# Side-chain changes in a minibinder against a GIY-YIG domain protein

The target is a GIY-YIG domain-containing protein from Halobacteria.

Target sequence: MGGTYVLVLEVDRETTIEVGALGELSFAAGAYAYVGSAFGPGGFSRVERHGELARGERDARHWHVDYLLGNPATTIETVARFPEQDRECELAARLPGEPVEAFGASDCDCPAHLLSAPDGETEPVLETLRAAGGSFDAG

Starting binder sequence: GLSLAQQLRIKEKRRAQAEKIYNELLKAIEEAKKNGDAALKEIAEKADDLLGEIKMINYVIKRIRALQ

Structure prediction before any mutation:
């Protein structure tokens, strides 16, 4: 099964990360939203691998988001899933906050697929995802 | 150093090689689905990792072409 998903992330302190070919990016402490596609190989199984990265259980870095998730200051707060729905760019444009330039947008016209939440707060992101009909993990 | 044209040719060659392997993995995924093969998850994970690498190479190529 494929679809679209959104990782709701918390970065617990200001940090600087080398993100592959993007180079060095600075991340303020606060909440972030990453919009990803599960229409590729493995479908939603890649969300399991995101969890492994965030817990320090996986060292490989292939995607931009892998570098952010593997950073010790980053945790996954929750995941919103949109099964069988191709909404990656729509959600990236709809989510509140500021795009992190070029992050995850190599094959589309979106400015980015990672957004820093307004004032670093999680709730505006969650409100948008609930309004969009996301299926959330139980925790 | 290498010229932008030389850098581009190197990246395009690496992309072509990676895409060939990726297509082989996609075929292996289809076979694993048909056969109920327990290795399906592992093969799909390898394909996803390689797709990420291809996307990274595409980003670099896009940057080089913008400089020309």
């Amino acid at each position: 099964m494929g679809g679209t998903y959104v990782l709701v992330l918390e970065v617990d302190r200001e940090t600087t990360i080398e993100v592959g070919a993007l180079g060095e990016l600075s991340f303020a402490a606060g909440a972030y939203a990453y919009v990803g596609s599960a229409f590729g190989p493995g479908g939603f199984s890649r969300v399991e691998r995101h969890g492994e990265l965030a817990r320090g259980e996986r060292d490989a870095r292939h995607w931009h988001v892998d570098y952010l998730l593997g950073n010790p200051a980053t945790t996954i707060e929750t995941v919103a899933r949109f099964p069988e729905q191709d909404r990656e760019c729509e959600l990236a444009a709809r989510l509140p906050g500021e795009p992190v330039e070029a992050f995850g947008a190599s094959d589309c016209d979106c400015p980015a697929h990672l957004l820093s939440a307004p004032d670093g707060e999680t709730e505006p992101v969650l409100e948008t995802l609930r309004a969009a009909g996301g299926s959330f993990d139980a925790g | 150093g290498l010229s932008l044209a030389q850098q581009l040719r190197i990246k395009e060659k690496r992309r072509a090689q990676a895409e060939k392997i990726y297509n082989e993995l996609l075929k292996a995924i289809e076979e694993a689905k048909k056969n109920g093969d327990a290795a399906l998850k592992e093969i799909a994970e390898k394909a996803d990792d390689l797709l990420g690498e291809i996307k990274m190479i595409n980003y670099v190529i896009k940057r080089i072409r913008a400089l020309q």

The structures here are computed rather than measured, so every effect on binding is a prediction too.

## Y59I

In the starting binder, the first parent sequence, Tyr59 on helix 2 rests against the target's Ala21 and Leu22. Is Y59I a neutral change as far as binding goes?

No, it is predicted to be beneficial, and this mutant becomes the parent sequence. Ile59 keeps target Leu22 and reaches Gly104 and Ser106, while binder Met56 and Arg63 also gain contact with Leu22. The smaller side chain may let this stretch of helix settle better.

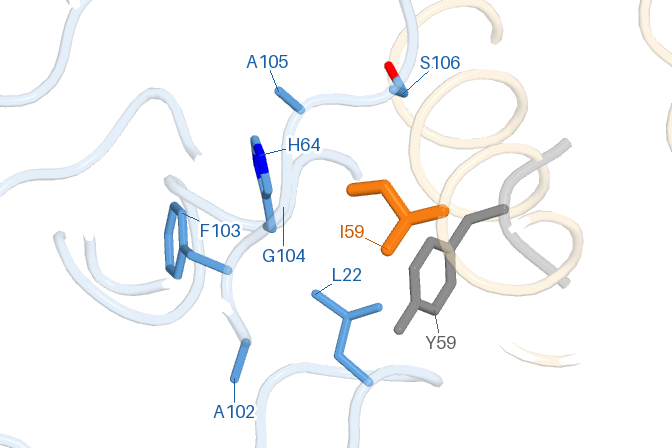
Y59I, with the old side chain gray, the new one orange, and target residues including Leu22, Gly104 and Ser106 blue. Only one of the repeated predictions is pictured each time, with dashes for its possible hydrogen bonds; the discussion ignores those that don't recur across predictions.

## E45D, D49L and R63V

On binder helix 2, Glu45 meets target Arg49 and Arg58, Asp49 touches target His62, and Arg63 hydrogen-bonds to the target backbone at Leu22 and Ala102. Where does a mutant with E45D, D49L and R63V belong: stronger binder, weaker binder, or no change?

Weaker binder, by prediction. Asp45 bonds to target Ser45 and Arg49, and Leu49 lies against target Arg49 and His62, but Val63 finds no lasting partner. Losing arginine's hydrogen bonds is a plausible cost, though it is not tested alone.

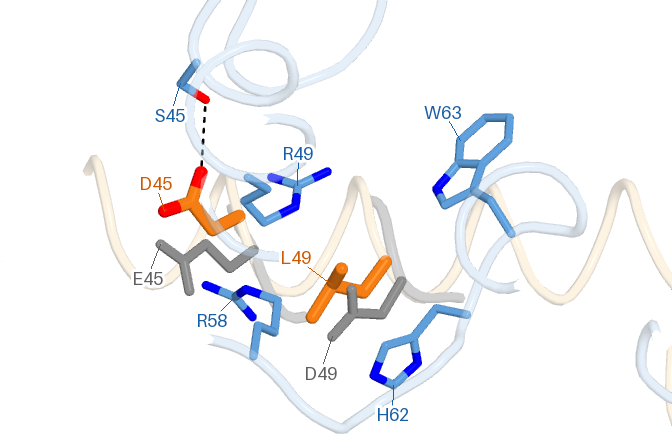
D49L and E45D near target Ser45, Arg49, Arg58 and His62.

## Y22I and M56Q

Tyr22 on binder helix 1 grazes target Pro41, and Met56 on helix 2 nestles among target Gly20, Leu22, Trp63 and His64. What would you expect Y22I with M56Q to do to binding strength, if anything?

They are expected to weaken it greatly. Ile22 has no stable contact, while Gln56 touches target His64 and hydrogen-bonds to the Ala21 and His62 backbone. Binder residues 56, 59 and 63 all lose target Leu22, which may outweigh the new bonds.

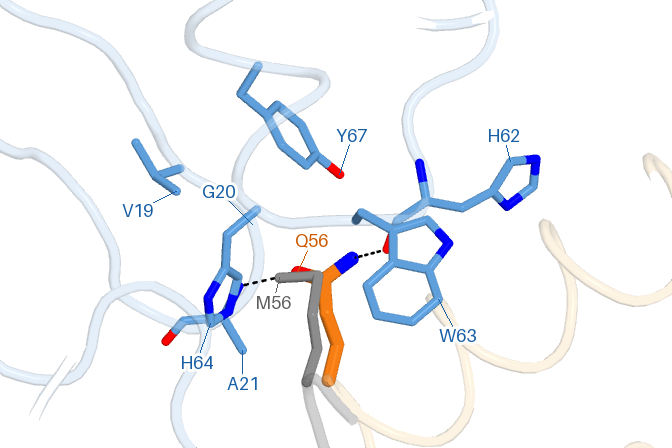
M56Q among target Gly20, Ala21, His62 and His64.

## D48P, L51P and E53G

Binder Asp48 forms salt bridges with target Arg46 and Arg49 and a backbone hydrogen bond to Trp63. Binder Leu51 leans on that tryptophan, and Glu53 bonds to target His62. Could D48P, L51P and E53G weaken the interaction?

Yes, the predicted loss is large, and no reliable bound arrangement emerges. Proline cannot donate a helical hydrogen bond and glycine adds flexibility, so together they probably disrupt helix 2.

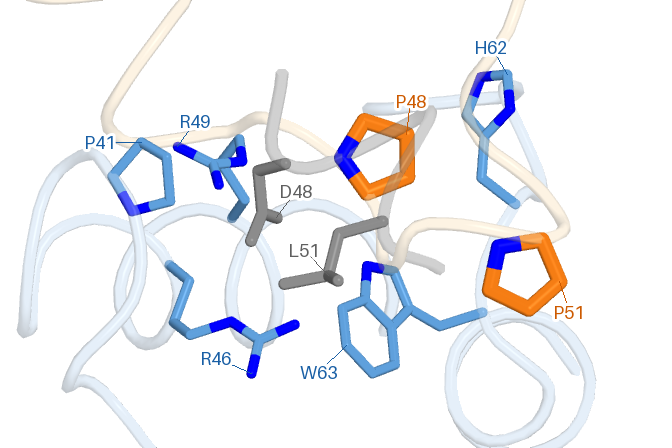
D48P and L51P laid onto the parent's pose, near target Arg46, Arg49 and Trp63.

## L51A, K55L and R63M

Binder Leu51 and Lys55 both touch target Trp63, the lysine also reaching Ser106 and Asp107, while binder Arg63 bonds to the target backbone. Do L51A, K55L and R63M give better affinity than the parent sequence has?

No, much poorer predicted affinity. Ala51 and Leu55 still meet target Trp63, but the Asp107 salt bridge is gone, and Met63 only brushes target Ala21. Thinner packing and lost hydrogen bonds could both contribute.

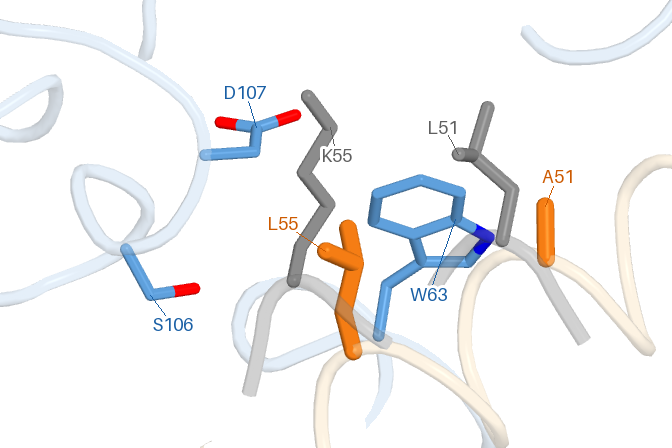
K55L and L51A beside target Trp63, Ser106 and Asp107.

## I43V, M56V and I59Y

Ile43 on binder helix 2 has no regular target partner, whereas Met56 and Ile59 cover the patch around target Leu22. Are I43V, M56V and I59Y bad news for binding?

Yes, predicted binding suffers badly. The mutant cannot be placed with confidence, so contacts offer no explanation. Restoring tyrosine reverses an earlier gain, and valine's poor fit in helices may add to the cost.

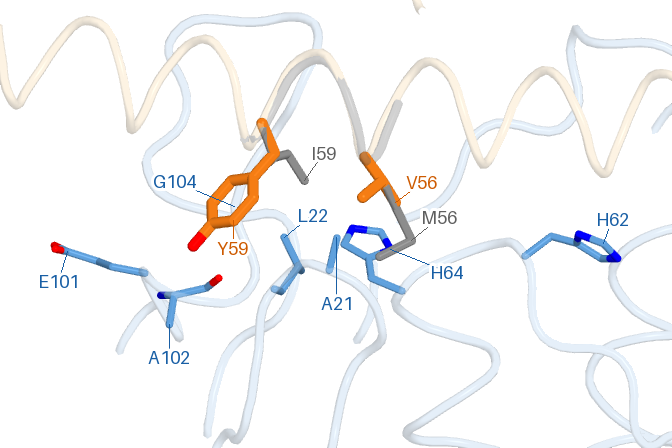
I59Y and M56V laid onto the parent's pose, near target Ala21, Leu22 and His64.

## M56E

Binder Met56 lies against target Gly20, Leu22, Trp63 and His64. Is M56E, which puts a negative charge there, neutral for binding?

No, it is modelled as detrimental. Glu56 hydrogen-bonds to target His64 and the Ala21 backbone, but binder Glu53 loses target His62, and binder Arg63 loses its bond to target Leu22. Accommodating glutamate seems to cost its neighbors their contacts.

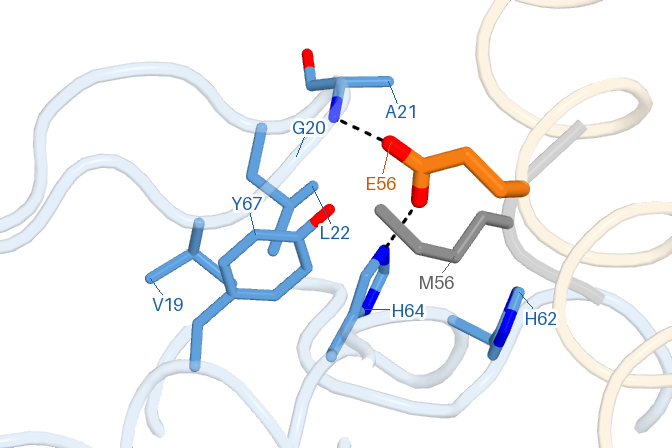
M56E with target Gly20, Ala21, His62 and His64.

## A44H, L51R and R63Y

On binder helix 2, Ala44 touches target Pro41, Leu51 touches target Trp63, and Arg63 bonds to target Leu22 and Ala102. Which bin suits A44H, L51R and R63Y together: stronger, weaker, or no change?

Much weaker, the prediction says, with no dependable binding position. Crowding at target Pro41, a charge replacing nonpolar packing, and the loss of arginine's bonds are all possible causes.

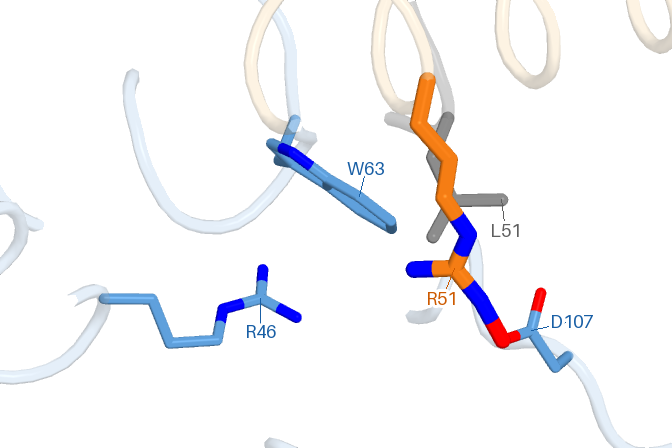
L51R near target Arg46, Trp63 and Asp107.

## R14K and K55Q

Arg14 on binder helix 1 makes no lasting contact. Binder Lys55 lies along target Trp63 and Ser106 and pairs with Asp107. What should R14K with K55Q do to the strength of binding?

They are predicted to strengthen it, and both enter the parent sequence. Lys14 also lacks a partner, while Gln55 keeps target Trp63 and Ser106 without the salt bridge. That bridge appears dispensable, but the contacts do not explain the gain.

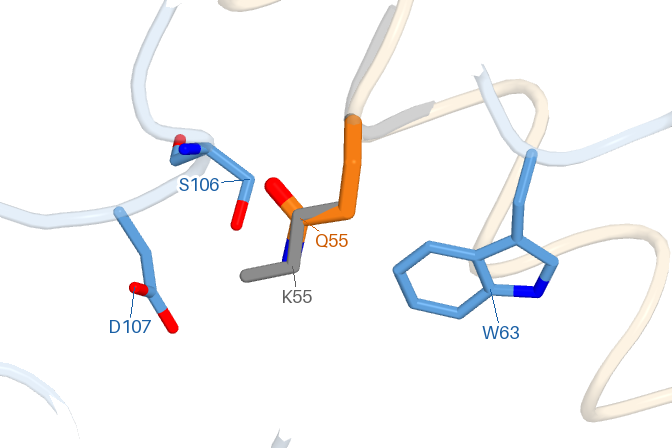
K55Q beside target Trp63, Ser106 and Asp107.

## L51Y and I59Y

Binder Leu51 sits on target Trp63, and binder Ile59 on target Leu22, His64, Gly104 and Ser106. Could L51Y with I59Y weaken the interaction?

Yes, the computed weakening is severe. Tyr51 keeps target Trp63 and adds a hydrogen bond to Asp107, while Tyr59 trades target Gly104 and Ser106 for Ala102. Binder Tyr22 and Ala47 lose target Pro41, suggesting that the bulky rings disturb the fit farther along.

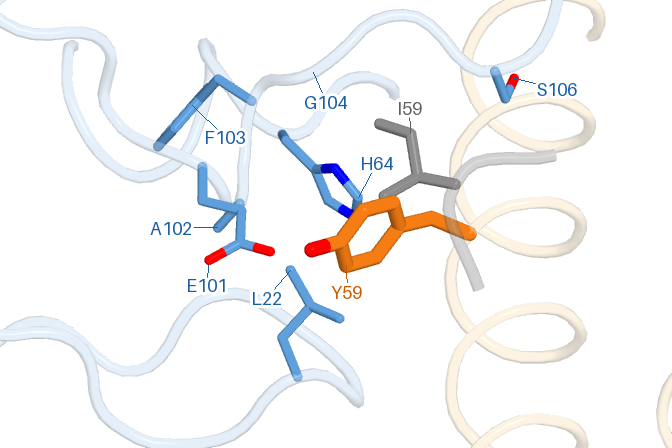
I59Y among target Leu22, His64, Ala102 and Ser106.

## Y22F, D49N and E53H

Binder Tyr22 rests on target Pro41. Binder Asp49 and Glu53 both touch target His62, the glutamate adding a hydrogen bond. Do Y22F, D49N and E53H improve on the parent sequence's affinity?

No, expected affinity is far poorer, and the complex is too uncertain for its contacts to be read. Removing two negative charges near an arginine-rich surface may contribute.

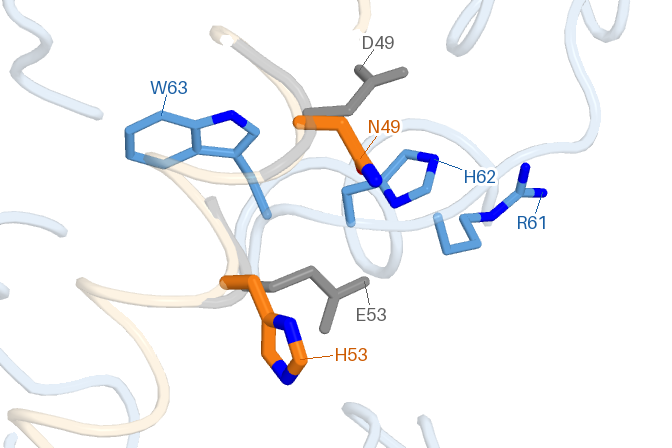
D49N and E53H laid onto the parent's pose, near target Arg61, His62 and Trp63.

## E53D and M56D

Binder Glu53 hydrogen-bonds to target His62, and binder Met56 contacts target Gly20, Leu22 and His64. Are E53D and M56D bad news for binding?

No, good news: predicted binding rises, and both changes carry forward. Asp53 holds target His62, while Asp56 bonds to target His64 and the Ala21 backbone. Binder Asp49 also gains a salt bridge to target Arg58. M56E makes the same hydrogen bonds as M56D but sacrifices the His62 contact, so the shorter pair may let both sites engage at once. Neither aspartate is tested alone.

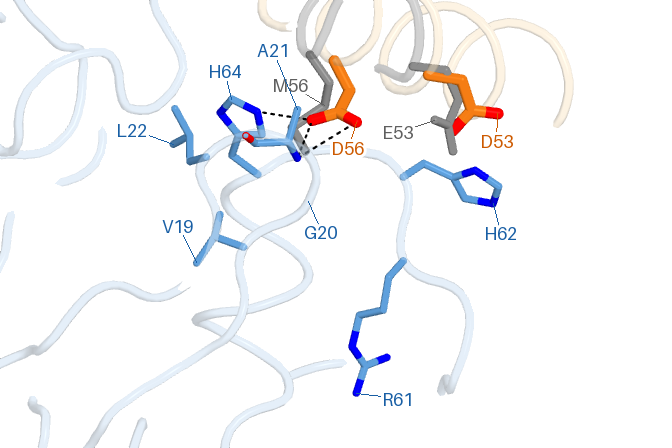
M56D and E53D with target Ala21, His62 and His64.

## G52R

Gly52, in the middle of binder helix 2, only skims target His62 and Trp63. Does G52R make a stronger binder, a weaker binder, or no difference?

A far weaker binder, as modelled. Arg52 lies against target Trp63 but close to the like-charged Arg46. The binder shifts, and its Asp48 loses both salt bridges, probably through some mix of crowding and repulsion.

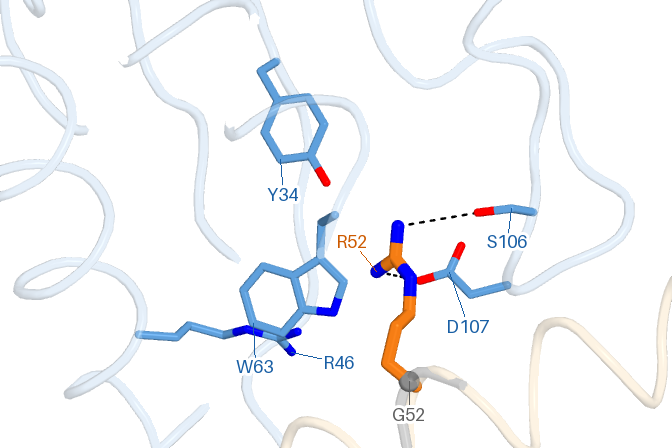
G52R near target Arg46 and Trp63, with the old binder laid onto the new pose.

## A47Y

Ala47 on binder helix 2 sits against target Pro41. What, if anything, would you expect A47Y to do to binding?

It is expected to weaken it. Tyr47 still touches the proline, but binder Tyr22 no longer does. The new ring appears to displace an existing contact.

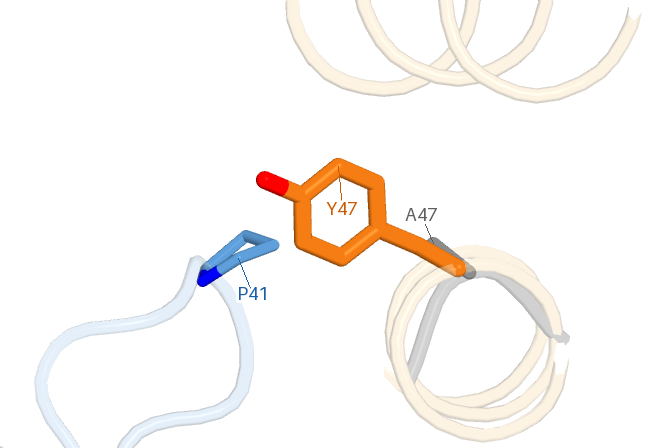
A47Y beside target Pro41.

## A44E and A47I

Binder Ala44 and Ala47 both present small methyl groups to target Pro41. Could A44E with A47I weaken the interaction?

Yes, the predicted drop is steep. Both new side chains touch target Pro41, and Glu44 reaches target Gly42. However, binder Tyr22 loses the proline, and binder Arg63 stops leaning on target Leu22. The extra bulk may hold the proteins apart.

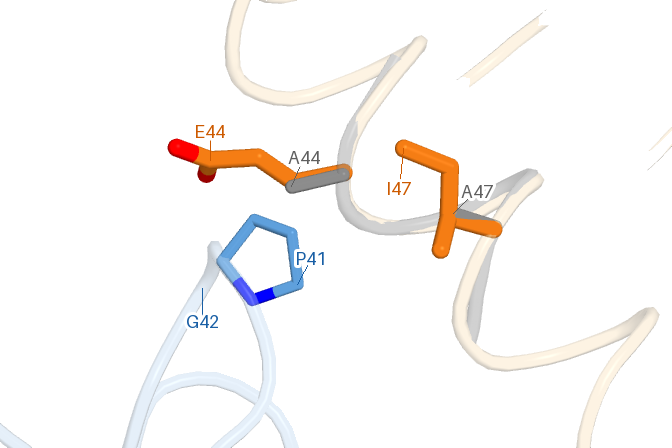
A44E and A47I beside target Pro41 and Gly42.

## L26F

Leu26 on binder helix 1 makes only glancing contact with target Pro41. Does L26F offer better affinity than the parent sequence?

No, computed affinity is much poorer. Phe26 meets the proline more fully, and binder Asp48 gains a hydrogen bond to target Trp63, so the contacts leave the loss unexplained. The ring might strain the packing between the binder's helices.

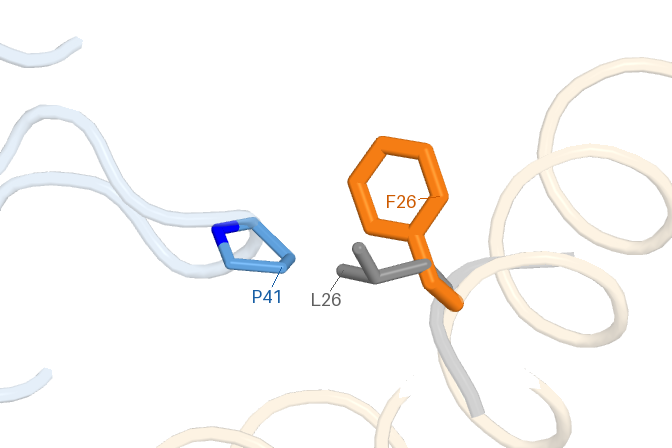
L26F next to target Pro41.

## K46A, D49M and V60A

On binder helix 2, Lys46 has no consistent partner, Asp49 pairs with target Arg58 and touches His62, and Val60 brushes target Ala21. Do K46A, D49M and V60A spell trouble for binding?

No, predicted binding improves, and this mutant becomes the parent sequence. Met49 lies across target Arg49 and His62, while the alanines make no new contacts. Flexible nonpolar packing may repay the lost salt bridges to target Arg58, and alanine may steady the helix, but these effects cannot be separated.

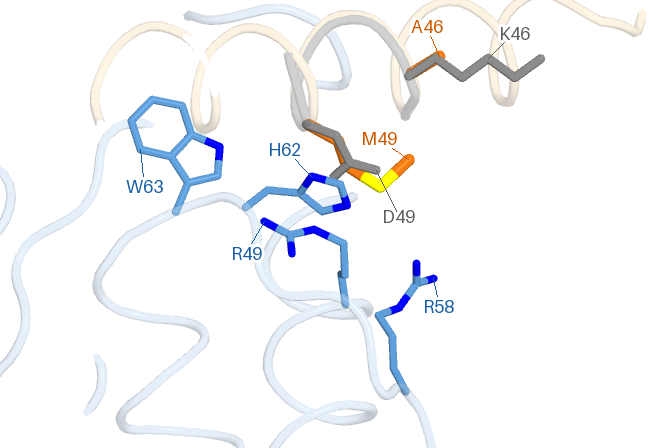
D49M and K46A with target Arg49, Arg58 and His62.

## G52D

Binder Gly52 lies just within reach of target His62 and Trp63. Is G52D neutral as far as binding goes?

No, it is predicted to be highly detrimental. Asp52 pairs with target Arg46 and bonds to Trp63, but approaches the negative Asp107. The binder moves, and its Asp48 loses its salt bridges and backbone hydrogen bond. Since both charges displace the binder, lack of room is the likeliest shared cause.

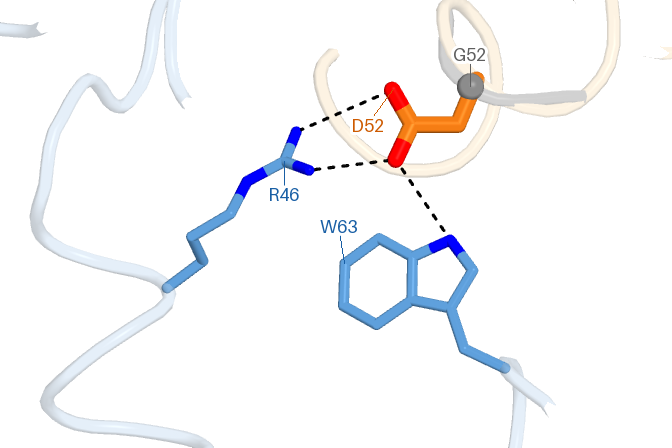
G52D near target Arg46 and Trp63, with the old binder laid onto the new pose.

## What this target wants from a binder

The best design combines R14K, K46A, D49M, E53D, K55Q, M56D, Y59I and V60A. It is predicted to bind far better than the starting binder, and its interface is modelled with confidence.

Final binder sequence: GLSLAQQLRIKEKKRAQAEKIYNELLKAIEEAKKNGDAALKEIAEAADMLLGDIQDINIAIKRIRALQ

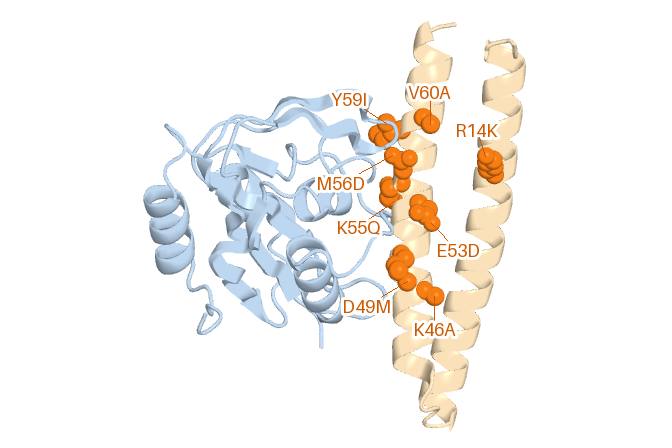
The whole final complex, with the target pale blue, the binder pale orange, and side chains that differ from the start as orange spheres.

The predictions favor an interface carried by binder helix 2. At its center, Asp48 pairs with target Arg46 and Arg49, while nonpolar Leu51 and neutral Gln55 lie against target Trp63. Binder position 49 accepts a flexible methionine against target Arg49 and His62.

Farther along, they favor a pair of short acids at binder positions 53 and 56, hydrogen-bonding to target His62, His64 and the Ala21 backbone. Isoleucine is preferred to tyrosine at binder position 59, beside target Leu22. Binder Arg63 bonds to the target backbone and seems worth keeping, although it is only replaced alongside other changes.

The predictions disfavor added bulk around target Pro41, where binder Tyr22, Leu26, Ala44 and Ala47 fare best among the residues tried. They also argue against helix-breaking changes in helix 2 and against replacing binder Gly52 with a larger, charged residue. A new salt bridge or hydrogen bond tends not to help when it displaces contacts already in place.